# Designing a minibinder against Thalassospira DinB

The target is the damage-inducible protein DinB from Thalassospira, or possibly one domain of it.

Target sequence: MPGTSFFHQARNNAWSNHRLYGVCQKLTDDERNTKRTAFSSSILETLNHILTNDWYYLDALVGGGRGRDCLANEMPFTAIDKLAAAQRDTDMRLMAFCEQLNDKDAIRSVELIREEGSKTFETVADILSHLFVYQTHQRGQVHALLAVTGQAPPPLDDYHLEYDAPMPRIDFAALGRKGA

The site is mostly helical, with nonpolar side chains (F7, A14, W15, M92, M95, F172) among charged ones (R11, R88, D89, E99, R169, R177). The binder is a helical protein of 94 residues.

Starting design: DEELLYMGIEIIVSHLEKNPNLTDEQVEEEVEFYWMFQSDEFGLSEESEEEVLDKFIEIFKKFKEERENLDDEEIEEKLEEIFEEIVDLIEEKQ

All structures and changes in binding described here are computed, not measured. Each trial makes substitutions in the incumbent, the best design so far, and is compared with it.

## Helix 4 and the nonpolar patch

Q: Binder K78, on helix 4, makes no stable contact with the target. What is K78R predicted to do to the interaction?

A: Nothing notable, so the starting design remains the incumbent. R78 is also out of reach, which probably explains the tie.

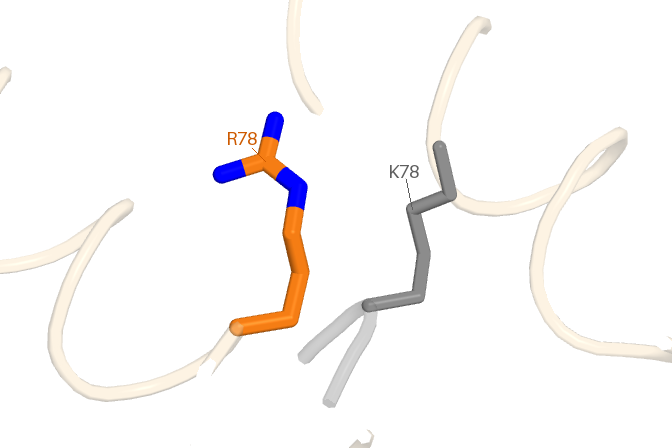
K78R in close-up, with the old side chain gray and the new one orange; target residues, blue in these views, are too distant to appear here. These views use one predicted model apiece and draw its polar contacts as dashes; the discussion ignores those that don't recur across predictions.

Q: Binder I11 packs against target F7, M95 and A96, binder F33 against target R11, W15 and M95, and binder E41 pairs with target R88. Is predicted binding lost with I11Y/F33D/E41W?

A: Yes, it declines sharply, and no reliable bound structure emerges. Putting a charge where F33 meets nonpolar surface is a likely cause, though the two bulkier residues may contribute.

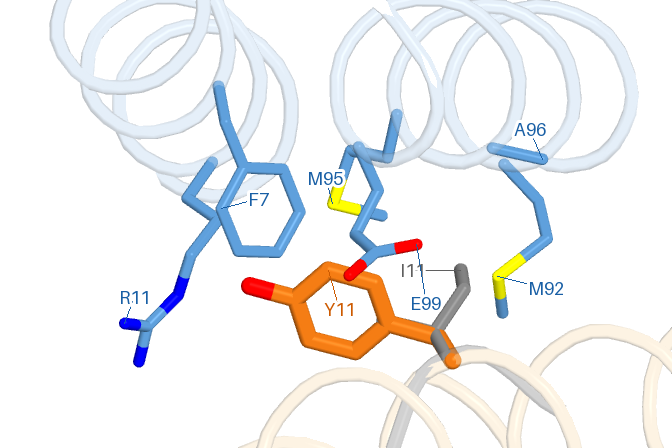
I11Y, laid onto the incumbent's pose, near target F7, M95 and A96.

Q: On helix 2, E30 forms a salt bridge with target R11, F33 rests on target R11, W15 and M95, and M36 touches target F172. Is E30K/F33V/M36V predicted to be better, worse or a tie?

A: Far worse, with no dependable pose. Lysine could repel target R11, and the valines may be too short to maintain the packing.

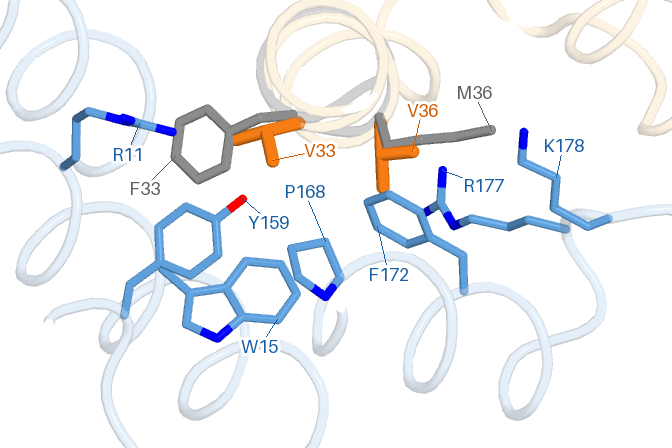
F33V and M36V, laid onto the incumbent's pose, near target R11, W15 and F172.

## The charged rim

Q: Binder L4, on helix 1, lies against target D89 and M92. E30 pairs with target R11, and E50, on helix 3, grazes target R177 and K178. Is predicted binding diminished in L4V/E30G/E50D?

A: Yes, diminished. V4 keeps its partners, while G30 and D50 have none. The missing salt bridge and glycine's poor helix propensity are plausible causes.

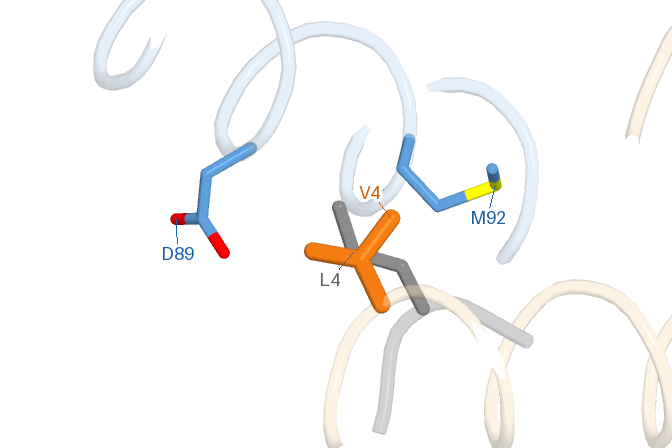
L4V beside target D89 and M92.

Q: Binder E30 pairs with target R11, while L53, on helix 3, has no lasting contact. What does E30D/L53K do to the modelled interaction?

A: It loosens it. D30 keeps the salt bridge and K53 stays clear. Binder F37 trades target M92 and M95 for W15, and E50 pairs with target R177. The shorter acid may shift helix 2, but the lysine could also be responsible.

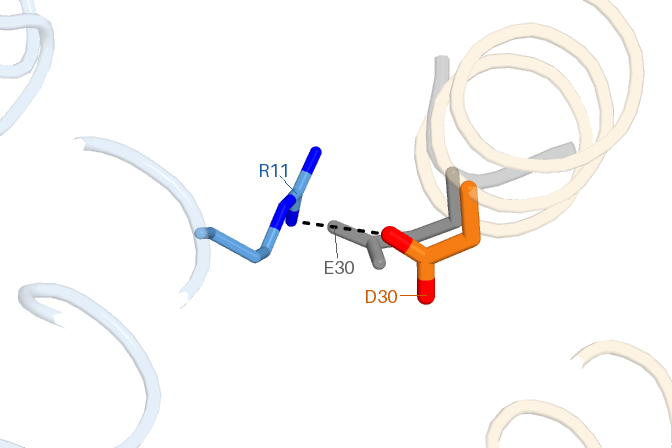
E30D beside target R11.

Q: Binder E32 and E49 form salt bridges with target R169 and R177, respectively. Is predicted binding lost with E32D/E49L?

A: No, it is preserved, and the incumbent stays. D32 keeps R169 and adds packing against target F172. L49 loses its bridge, which therefore seems dispensable.

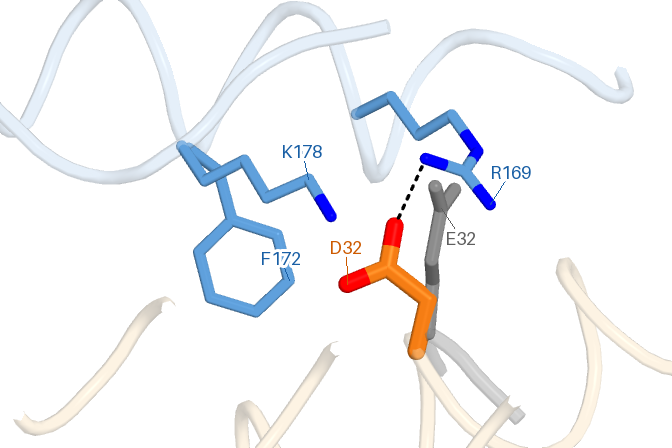
E32D near target R169, F172 and K178.

Q: Binder L4 touches target D89 and M92, and E41, on helix 2, pairs with target R88. Is L4I/E41R predicted to be better, worse or a tie?

A: A tie. I4 packs as leucine did. R41 sits near the like-charged target R88 but pairs with target D89, so the effects may cancel.

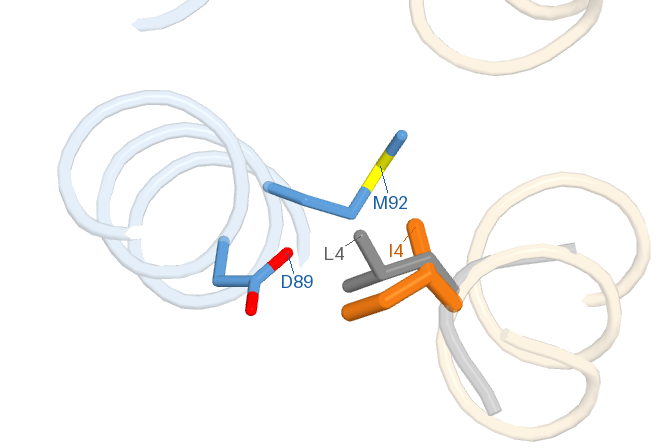
L4I beside target D89 and M92.

## Along helix 2

Q: Binder M36 rests on target F172. Is predicted binding diminished in M36L?

A: No, it is undiminished, though no better. Leucine retains the contact and seems an adequate nonpolar substitute. New links from binder S14 to target Q100 and binder D40 to target R88 bring no clear gain.

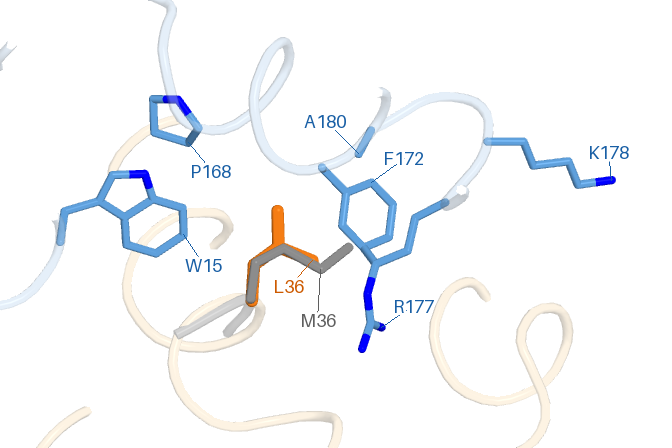
M36L near target W15, P168 and F172.

Q: Binder E28 brushes target R169, M36 touches target F172, and Q38 skims target R88 and M92. What is E28D/M36E/Q38W predicted to do to the interaction?

A: It loosens it. D28 loses contact, E36 keeps F172 and hydrogen-bonds to target H18, and W38 packs against M92. Binder E41 no longer packs against R88. Partly burying a charge at position 36 may cost more than the new contacts repay.

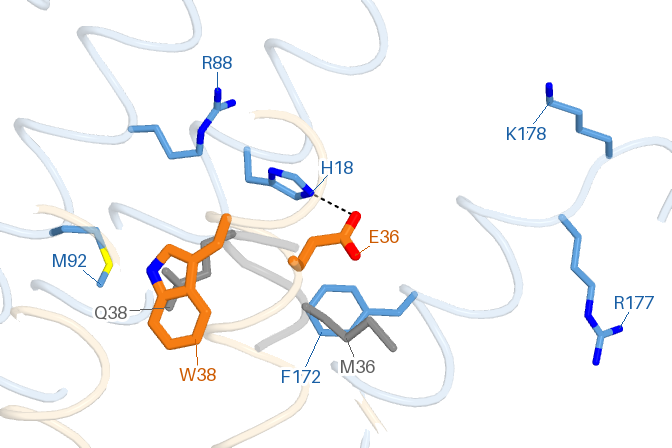
M36E and Q38W near target H18, R88, M92 and F172.

Q: Binder H15, on helix 1, grazes target F7 and E99. F37 packs against target A14, H18, R88, M92 and M95, and E49 pairs with target R177. Is predicted binding lost with H15R/F37L/E49K?

A: No, it is gained, and this variant becomes the incumbent. R15 settles against F7 and E99, while K49 makes no contact. L37 keeps A14, H18 and a backbone hydrogen bond to R88. Leucine may fit more comfortably, but this trial cannot apportion credit.

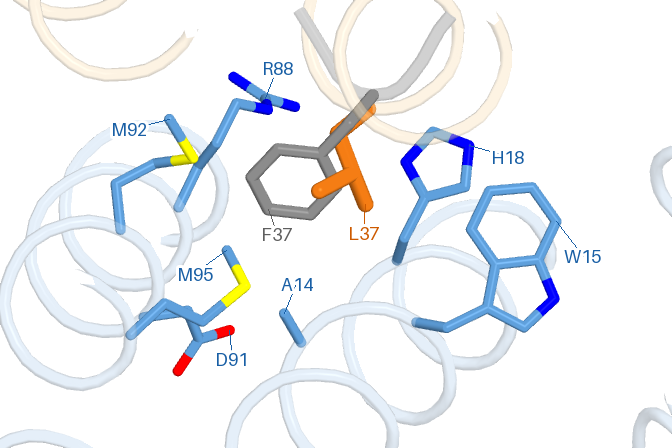
F37L among target A14, W15, H18, R88, M92 and M95.

Q: In the new incumbent, E32 lies against target F172. Is E32R predicted to be better, worse or a tie?

A: A tie, so E32 stays. R32 makes no stable contact, and binder E25 loses its bridge to target R169. These peripheral contacts apparently contribute little.

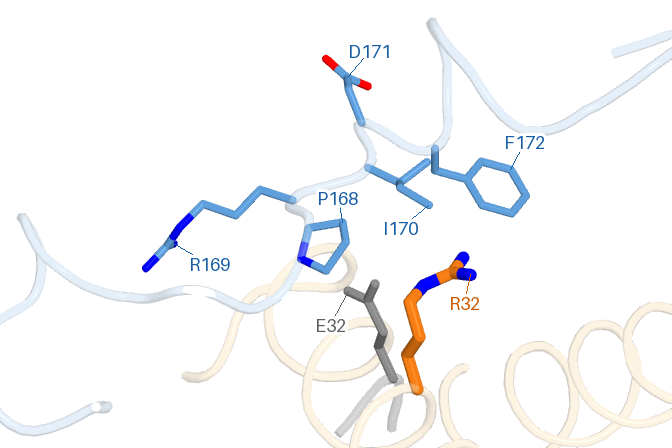
E32R near target R169, D171 and F172.

Q: Binder L37 packs against target A14 and H18. Is predicted binding diminished in L37Q?

A: Yes, diminished. Q37 retains the backbone hydrogen bond to target R88 but loses the packing, suggesting that a polar amide suits this pocket poorly.

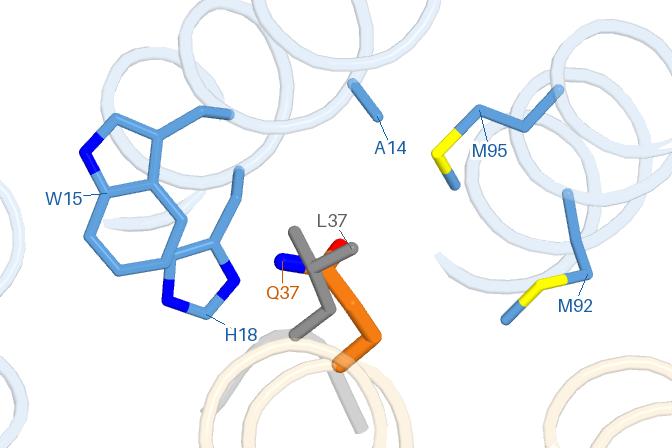
L37Q near target A14, W15 and H18.

## The edges of the site

Q: Binder L4 touches target D89 and M92, while E46, on helix 3, has no steady partner. What does L4N/E46D do to the modelled interaction?

A: It tightens it, giving a new incumbent. N4 keeps both neighbors and D46 stays clear. Binder E50 and D54 engage target R177, while E3 loses its bridge to target R93. An amide may suit the acidic D89 better than leucine, though neither substitution is tested alone.

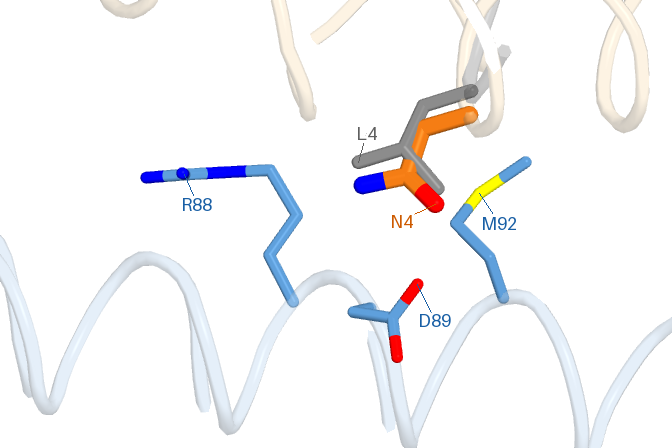
L4N near target R88, D89 and M92.

Q: Binder M36 now packs against target W15, F172 and L175. Is predicted binding lost with M36L?

A: No, it is preserved, and M36 stays. Leucine keeps those neighbors and adds target D171. Either nonpolar side chain seems to serve.

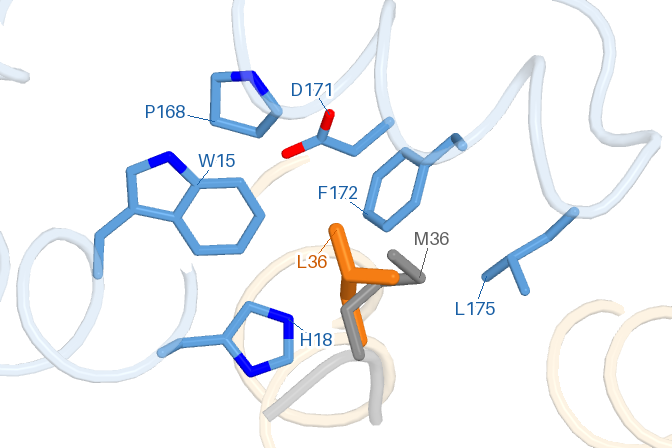
M36L near target W15, D171, F172 and L175.

Q: Binder S14, on helix 1, hydrogen-bonds to target E99 and Q100. On helix 2, E25 and E28 pair with target R169 and R177, respectively. Is S14T/E25W/E28G predicted to be better, worse or a tie?

A: Far worse. T14 merely packs against E99, W25 lies on target D171, and G28 touches nothing. Binder E32 gains contacts with target P168 and R169, but I11, M36 and L53 each lose some packing. The combined loss of polar links and a helix-weakening glycine may unsettle the interface.

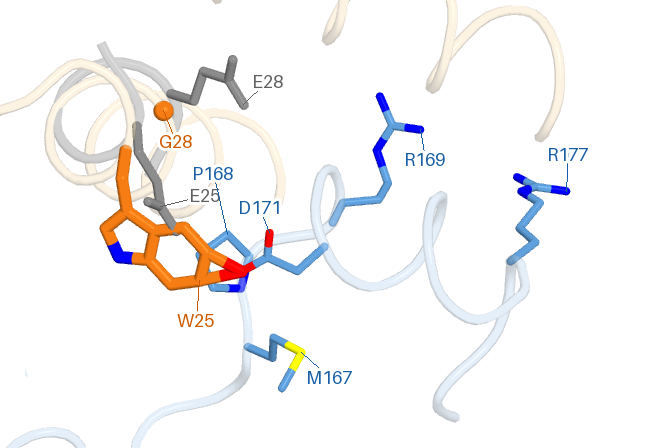
E25W and E28G near target R169, D171 and R177.

## The nonpolar patch and its border

Q: Binder F33 packs against target R11, W15, M95 and Y159, while Q38 only grazes target R88. Is predicted binding diminished in F33A/Q38E?

A: Yes, greatly, and no trustworthy pose is found. Every variant lacking F33 fares this way, which suggests that the ring is an anchor, although it is never replaced alone.

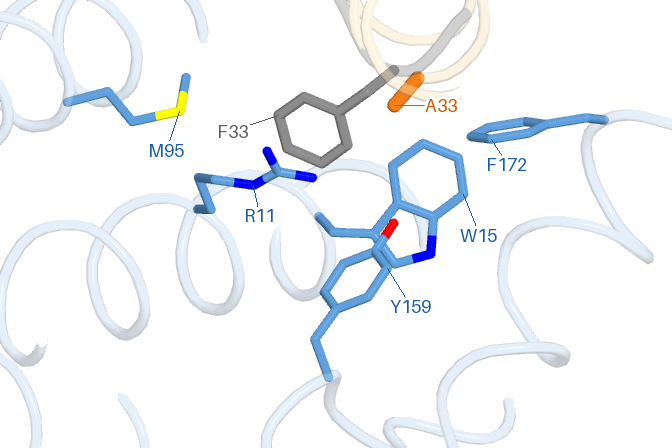
F33A, laid onto the incumbent's pose, near target R11, W15, M95 and Y159.

Q: Binder L37 sits against target A14, W15 and H18. What is L37F predicted to do to the interaction?

A: It loosens it. The ring reaches target R88 and M92 but gives up W15, and binder M36 loses target L175. This lone reversion favors leucine, perhaps because the larger ring props helix 2 away from the target.

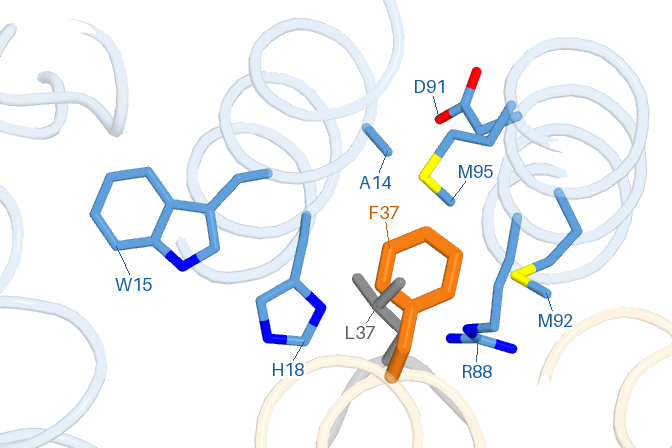
L37F among target A14, W15, H18, R88 and M92.

Q: Binder R15 packs against target F7 and E99 and lies near target R11. Is predicted binding lost with R15E?

A: No, it is gained, and the variant becomes the incumbent. E15 keeps the packing. Relief of repulsion from R11 may be the reason, but E15 has its own like-charged neighbor in E99, so the contacts do not settle it.

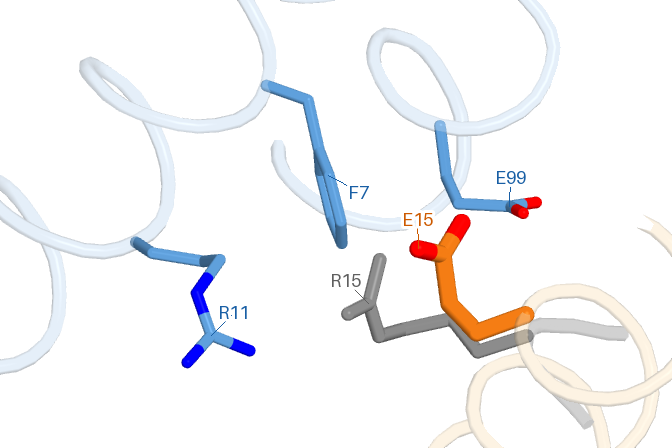
R15E near target F7, R11 and E99.

## What the target wants

The best design carries L4N/H15E/F37L/E46D/E49K. It is predicted to bind far better than the start, with a confidently modelled interface.

Final design: DEENLYMGIEIIVSELEKNPNLTDEQVEEEVEFYWMLQSDEFGLSDESKEEVLDKFIEIFKKFKEERENLDDEEIEEKLEEIFEEIVDLIEEKQ

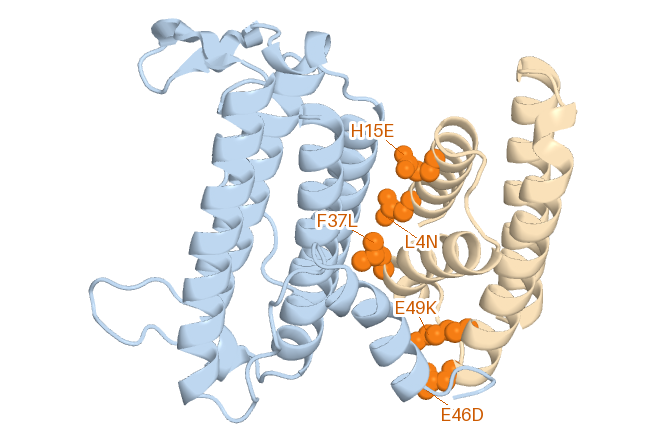
The final complex, with the target pale blue, the binder pale orange and side chains that differ from the start as orange spheres.

The predictions favor a nonpolar center: binder F33 against target R11, W15 and M95, with binder M7, I11 and Y34 covering the patch around target M92 and M95. Binder position 37 does best with leucine against target A14, W15 and H18, and position 36 accepts methionine or leucine beside target F172.

Around that center, they favor polar residues: binder N4, which hydrogen-bonds to target D89 in the final model, S14 and K18 facing target E99, and glutamate over arginine at position 15. Binder E30 and E28 pair with target R11 and R177 and appear worth keeping, although the evidence comes from combined substitutions. Binder positions 32, 41 and 49 tolerate even charge reversal.

The predictions argue against glutamine or phenylalanine at binder position 37 and, less directly, against shrinking F33, placing charges in the nonpolar center or putting glycine in helix 2.